# Designing a minibinder against Devosia ribonuclease VapC

The target was ribonuclease VapC from Devosia.

Target sequence: MSGFLIDTNVVSETRKRNASPAAMDYLSRLESEHTYISVLTLGELRRGVVAKQATDKIMAAEFQSWLDDIEREYVGRTLTITAEIAHRWGEITSDRTRPVVDSLIAATAIVHGLTVVTRNVRDYQTLGIPVINPWN

Starting minibinder: MKLEASRKELKDFLEKSVADKSLSKESRDYFSLLYSLLLKSKNEKQYFSGLMLKNGYRIRKFKDARGDDGSAYEEFFDKFSKR

Structure prediction before any mutation:
């Protein structure tokens, strides 16, 4: 097991001034070249930026600039939803309805052999993948 | 940029930021956290270095532009704790 798929809530934690020291310490020990994000994480963050534009354009522009840096940092390490991942998603969700984004991220981790790093371990526990909560 | 030059740049930025009393306590505490993590780091390619420098720089820039680096800042990022 040689790499980590960093969930949206962990990526966003690194920007917070009140960030968890435990989570930041865990992340600081990872080699950046072994960390990945899903393209879905970019979508989630962009959705947040757009929503913020309605109430505070200055802050939204600052958050967009941060998102641009995330995209640049993860060039080559942003994982897309491929046909193989879609097939695996169909397999792991065949037994019941599951939240689509969470299950697609799980399928991505399975196909790439990655450990999911997330605050929401519960969302992944029944899917048979390694999961780490860096807050613990 | 060379590995050592990047590490030196980050170190200098964090030292200046920790000592800057024009920043709120919350911001200085965050920079103190980053500084302590940098001192534990043995490799600039760890997840911390490049991205964290840019994030720290934006915190200072945001404070300068708005005069407020408090709850609105944290509220934006808190929304991603739940999907």
């Amino acid at each position: 097991m040689s790499g980590f798929l960093i969930d949206t809530n962990v990526v966003s934690e690194t920007r917070k001034r009140n960030a968890s020291p435990a989570a930041m310490d865990y992340l600081s020990r990872l080699e950046s070249e072994h960390t990945y994000i899903s393209v879905l994480t970019l979508g989630e963050l962009r959705r947040g930026v757009v929503a913020k534009q309605a109430t505070d354009k200055i802050m939204a522009a600052e958050f967009q600039s941060w998102l641009d840096d995330i995209e640049r940092e993860y060039v080559g390490r942003t994982l897309t939803i491929t046909a193989e991942i879609a097939h695996r998603w169909g397999e792991i969700t065949s037994d019941r309805t599951r939240p689509v984004v969470d299950s697609l991220i799980a399928a991505t981790a399975i196909v790439h052999g990655l450990t999911v790093v997330t605050r929401n371990v519960r969302d992944y526990q029944t899917l048979g993948i390694p999961v780490i909560n860096p807050w613990n | 940029m060379k590995l050592e030059a990047s590490r030196k740049e980050l170190k200098d930025f964090l030292e200046k930021s920790v000592a800057d009393k024009s920043l709120s306590k919350e911001s200085r505490d965050y920079f103190s956290l980053l500084y302590s993590l940098l001192l534990k780091s043995k490799n600039e390619k760890q997840y911390f270095s490049g991205l964290m420098l840019k994030n720290g720089y934006r915190i200072r820039k945001f404070k300068d532009a708005r005069g407020d680096d408090g709850s609105a800042y944290e509220e934006f990022f808190d929304k991603f704790s739940k999907r």

The structures and binding effects described here may be plausible, but they were computed, not measured.

## Helices 2 to 4 and the binder's tail

The first variant changed binder Asp78 to Trp, removing a helix 4 salt bridge to target Lys16. It ranked far lower than the starting design, which remained the reference. No reliable pose emerged, but a bulky, neutral indole was probably a poor replacement for a carboxylate beside lysine.

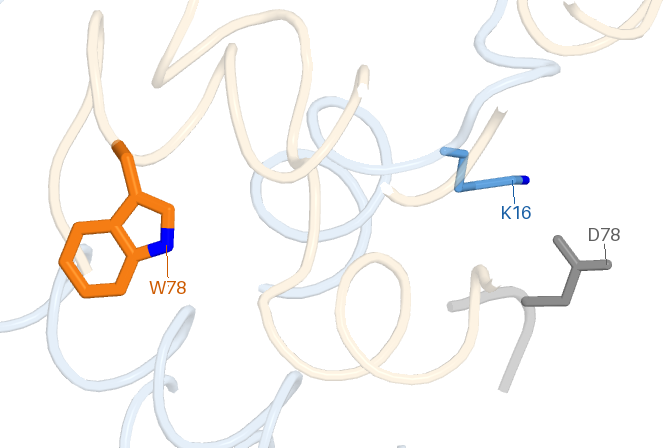
Asp78 to Trp on the reference pose near target Lys16, with the old side chain gray, the new one orange and target residues blue. Each close-up shows one of several predicted models, with close polar atoms joined by dashes; a bond that most other predictions lack is treated as absent in the text.

Next came Gly56 to Asn in binder helix 3, where the glycine had no stable target contact. Predicted affinity decreased sharply. The complex could not be modelled with confidence, and the contacts offered no explanation.

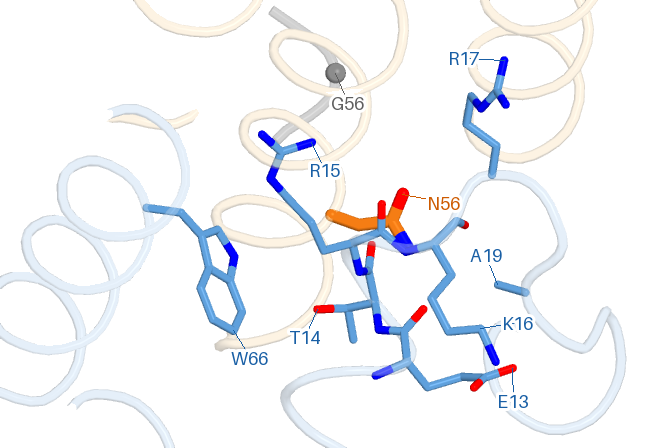
Gly56 to Asn on the reference pose, near target Thr14, Arg15 and Trp66.

One variant combined binder Phe62 to His with Tyr73 to Glu. Phe62 had rested against target Met59 and Glu62, while Tyr73 had packed and hydrogen-bonded with target Arg15. The pair ranked lower, with an uncertain pose. Lost aromatic packing may have mattered, but neither substitution was tested alone.

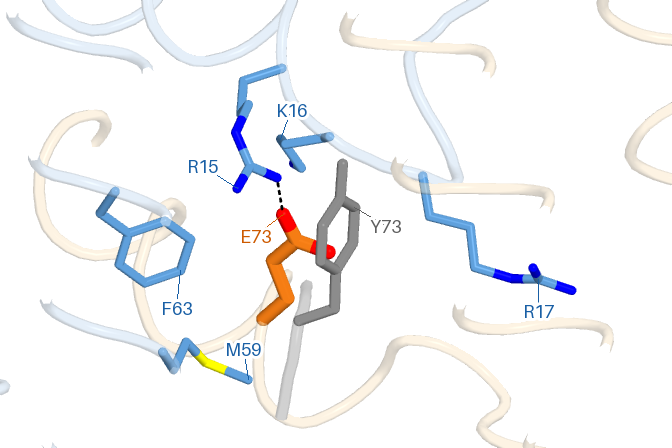
Tyr73 to Glu, with target Arg15, Arg17, Met59 and Phe63.

Binder Phe77 to His altered a helix 4 ring nestled among target Ser12, Arg15, Lys16, Phe63 and Trp66. This was computed to be strongly unfavorable, and no dependable pose resulted. The smaller, more polar histidine probably suited this partly aromatic pocket poorly.

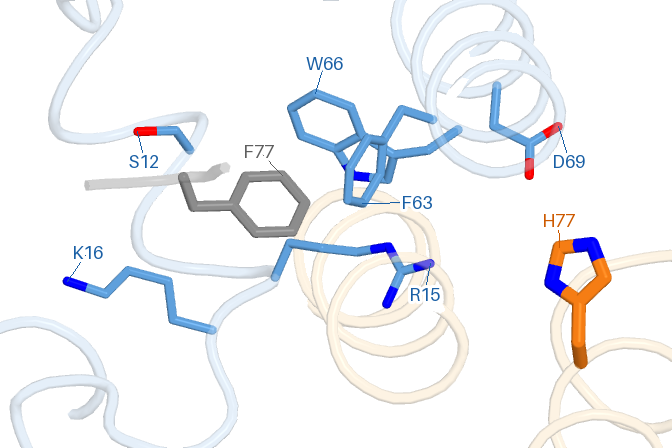
Phe77 to His on the reference pose, among target Ser12, Arg15, Phe63 and Trp66.

In binder helix 2, Leu34 to Lys replaced a residue that only grazed target Met24. The substitution was expected to hurt binding, and the binder's placement became uncertain. A charge may have been unwelcome beside the hydrophobic patch formed by binder Leu33 and Leu37.

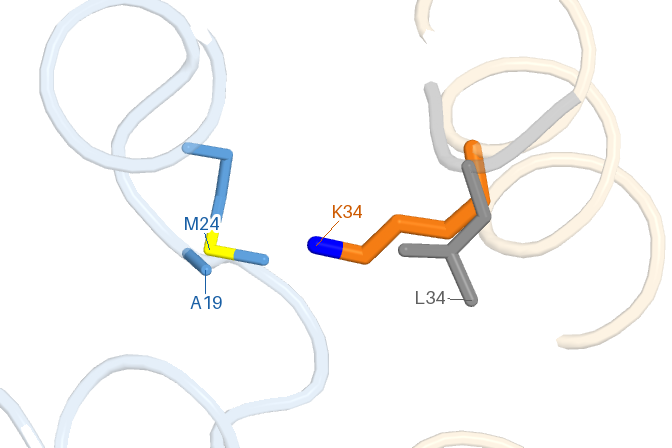
Leu34 to Lys, near target Ala19 and Met24.

At the binder's C-terminus, Arg83 to Asn removed salt bridges to target Asp7, Glu44 and Asp102, packing against target Val101 and a hydrogen bond to target Tyr124. The variant ranked lower and lacked a trustworthy pose. Short, neutral asparagine presumably could not satisfy that acidic cluster.

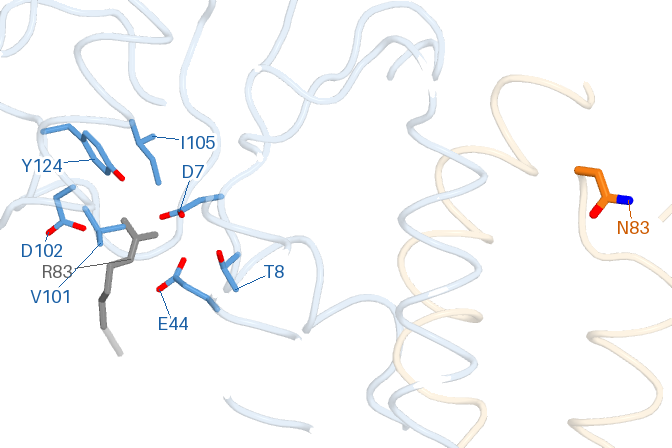
Arg83 to Asn on the reference pose, with target Asp7, Glu44 and Asp102.

## The N-terminal loop

Binder Glu4 to Lys reversed the charge of a residue with no persistent target contact. Predicted affinity decreased steeply. No convincing pose was found, and the contacts did not reveal why.

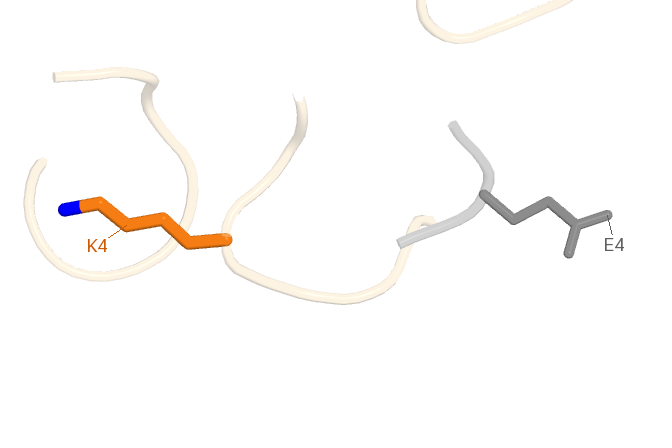
Glu4 to Lys on the reference pose, with no target residue close enough to draw.

Next door, binder Leu3 to Lys also changed a residue without a lasting target contact. This variant ranked higher and became the reference. The lysine made no stable contact either, and binder Asp69 lost its salt bridge to target Arg17, so the interface left the gain unexplained.

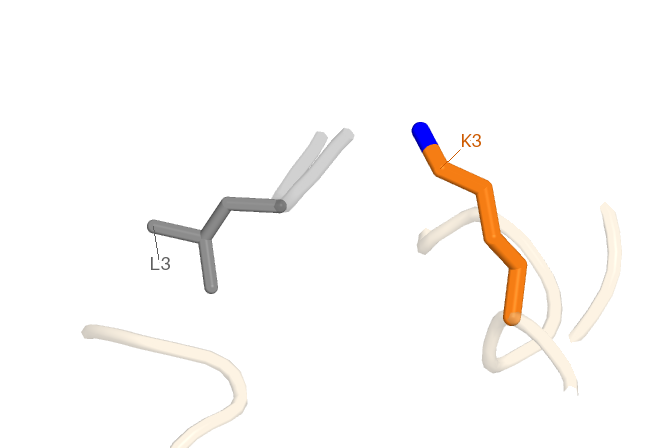
Leu3 to Lys, with the old binder laid onto the new pose and no target residue close enough to draw.

## Around target Arg15, Arg17 and Lys52

Binder Glu74 to Asp shortened a helix 4 acid that packed against target Lys16 and Arg17, engaging the latter through a salt bridge and a hydrogen bond to its backbone. The substitution was computed to be favorable and was carried forward. Aspartate kept the Arg17 interactions but no longer packed on Lys16. Elsewhere, binder Asn43 gained a hydrogen bond to target Glu31, and binder Ile59 left target Arg17. The shorter acid may have held the same partner with less flexibility.

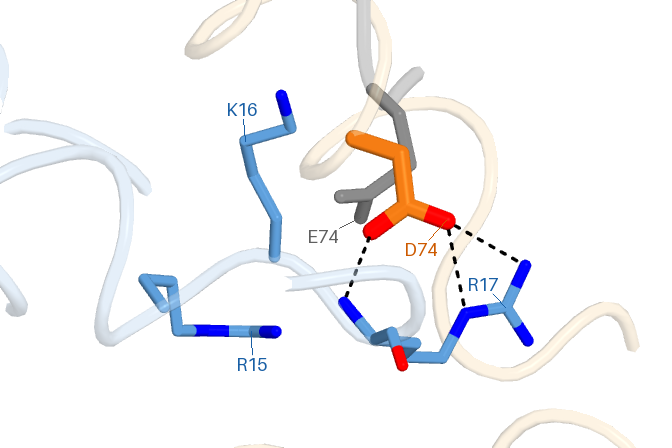
Glu74 to Asp, beside target Arg15, Lys16 and Arg17.

The next variant paired binder Gln46 to Phe with Ile59 to Met. Gln46, in a loop, had brushed target Ser28, Arg29, Leu30 and Ser32, while Ile59, in helix 3, had leaned on target Arg15. Together they ranked much lower. The pose was unreliable, and the loss could not be assigned to either substitution.

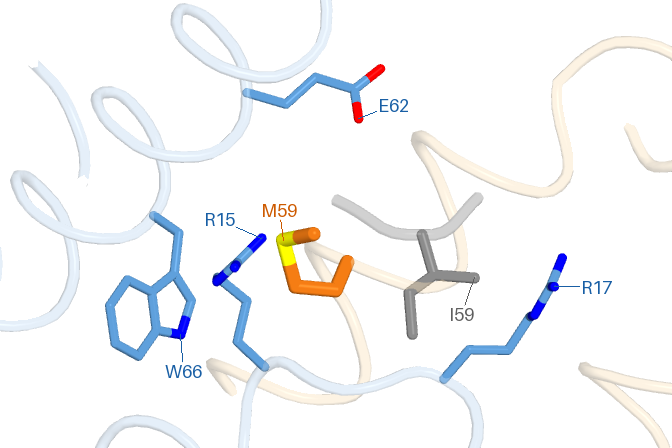
Ile59 to Met, with target Arg15, Arg17, Glu62 and Trp66.

Binder Gly56 to Asn was then tried on the reference carrying Lys3 and Asp74, where the glycine still had no regular target contact. Predicted affinity increased, and the substitution was kept. Asn56 packed against target Arg15. Binder Glu26 gained a salt bridge to target Arg17 as binder Ser24 and Tyr30 lost contact with it, and binder Leu34 settled onto target Met24. Since the same substitution had ranked far lower before, its value apparently depended on the surrounding sequence and pose.

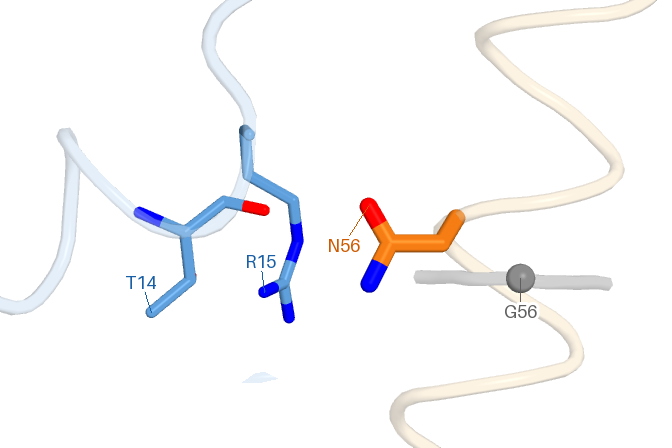
Gly56 to Asn, beside target Thr14 and Arg15.

In binder helix 4, Lys79 to Phe replaced a side chain that just skimmed target Gly48 and Ala51. It was expected to help binding and joined the reference. The ring packed on target Arg47, Gly48 and Ala51, and binder Glu75 gained a salt bridge to target Lys52, although binder Asp69 and Arg83 each lost a hydrogen bond. Glycine and alanine likely left a shallow surface that a flat ring could cover, and removing a positive charge near Arg47 may also have contributed.

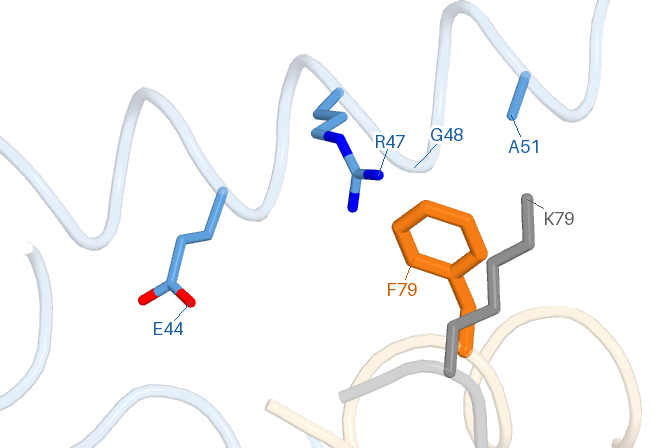
Lys79 to Phe, with target Glu44, Arg47, Gly48 and Ala51.

Binder Ile59 to Met was next combined with Ala72 to Glu. Ile59 by then touched target Phe63, while Ala72 packed on target Met59 and hydrogen-bonded to target Lys52 through its backbone. The variant ranked higher, and both substitutions were retained. The methionine reached target Arg15, Phe63 and Trp66. The glutamate kept alanine's contacts and added a salt bridge to Lys52, despite sitting near the like charge of target Asp56. Broader packing and charge pairing were both plausible contributors, but their effects were not separated.

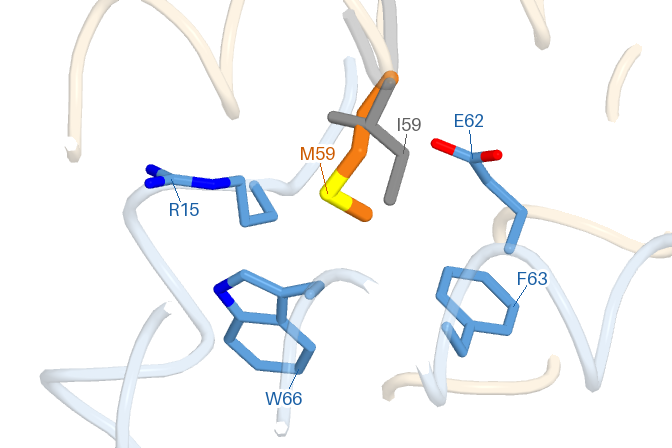
Ile59 to Met, among target Arg15, Glu62, Phe63 and Trp66.

## The Tyr47 loop and the Arg17 patch

Binder Tyr47 to Phe removed a hydroxyl from a residue that hydrogen-bonded to target Tyr74, packed on target Leu27 and Thr35, and paired backbones with target Leu30. The variant ranked far below the reference. Phenylalanine preserved the packing and backbone bond but lost the bond to Tyr74, suggesting that the hydroxyl was an important anchor. Contacts also shifted elsewhere, including a restored salt bridge from binder Asp78 to target Lys16.

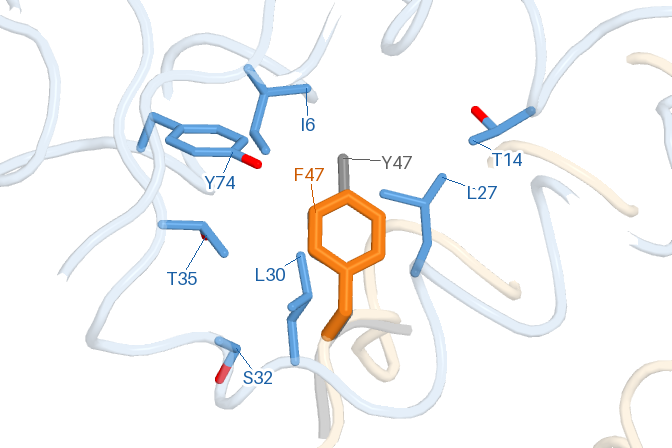
Tyr47 to Phe, with target Leu27, Leu30, Thr35 and Tyr74.

In binder helix 2, Glu26 to Ala trimmed a residue that packed against target Arg17 and formed a salt bridge with it. Predicted affinity decreased greatly. Alanine made no sustained target contact, and binder Met59 and Glu72 lost some of their contacts too. Binder Asp69 and Asp74 gained hydrogen bonds to Arg17, but these apparently could not replace the missing charge pair.

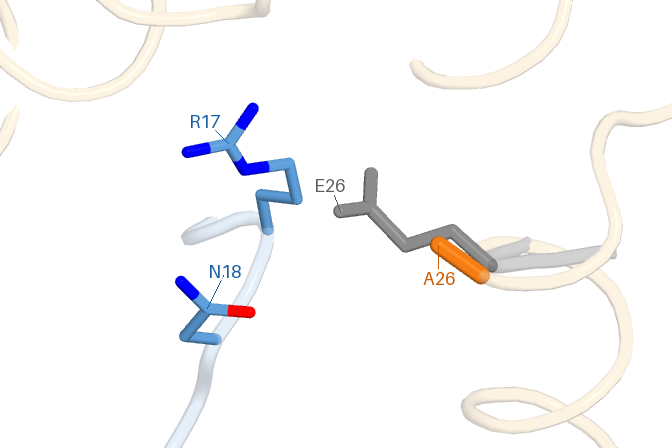
Glu26 to Ala, near target Arg17 and Asn18.

Binder Arg60 to Phe changed a helix 3 residue that packed on target Arg17 and hydrogen-bonded to the backbone of target Lys16 and Arg17. This was computed to be unfavorable, so the reference stood. The ring packed against target Arg15, Lys16 and Arg17 but could not donate those hydrogen bonds, which were probably worth more than the added packing. Binder Lys3 also lost the contacts it had acquired with target Glu73.

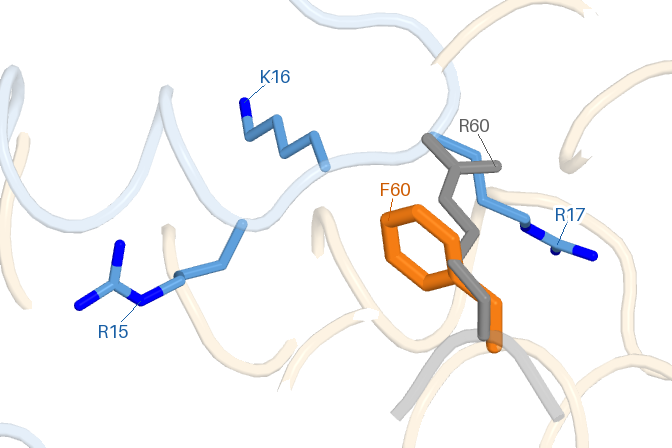
Arg60 to Phe, against target Arg15, Lys16 and Arg17.

## The whole interface

The best design carried Leu3 to Lys, Gly56 to Asn, Ile59 to Met, Ala72 to Glu, Glu74 to Asp and Lys79 to Phe. It ranked far higher than the start, with a confidently predicted interface.

Final sequence: MKKEASRKELKDFLEKSVADKSLSKESRDYFSLLYSLLLKSKNEKQYFSGLMLKNNYRMRKFKDARGDDGSEYDEFFDFFSKR

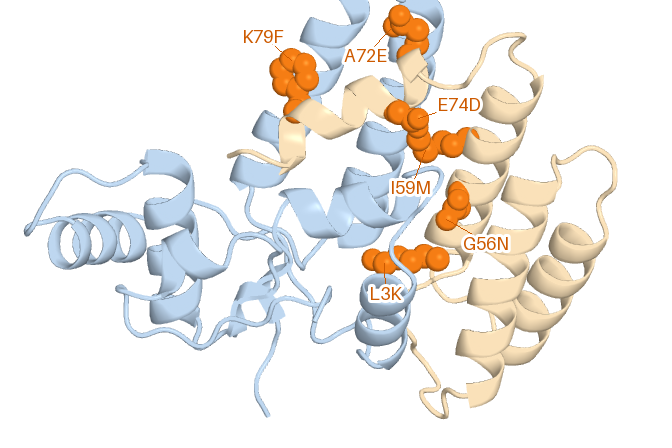
The final complex, with the target pale blue, the binder pale orange and the side chains that differ from the start as orange spheres.

The predictions favored aromatic residues along binder helix 4: Phe77 beside target Arg15 and Phe63, and Phe79 over target Gly48 and Ala51. Binder Phe76 and Phe80 extended that surface, and Leu33 and Leu37 covered target Met24, though none of these was varied.

They also favored matched charges and specific hydrogen bonds. Binder Glu26 and Asp74 paired with target Arg17, binder Arg83 with the target's acidic cluster, and binder Arg60 with the target's Lys16 and Arg17 backbone. Binder Tyr47 kept its hydroxyl for target Tyr74. Binder Asn56 and Met59, both against target Arg15, were favored only in some sequence backgrounds, and Glu72 was tested only alongside Met59.

The substitutions to avoid, by these predictions, were those that removed such polar anchors, put a bulky ring at binder position 78, or made binder positions 34 and 77 more polar. Even positions away from the target needed care: lysine was favored at binder position 3 and strongly disfavored at position 4.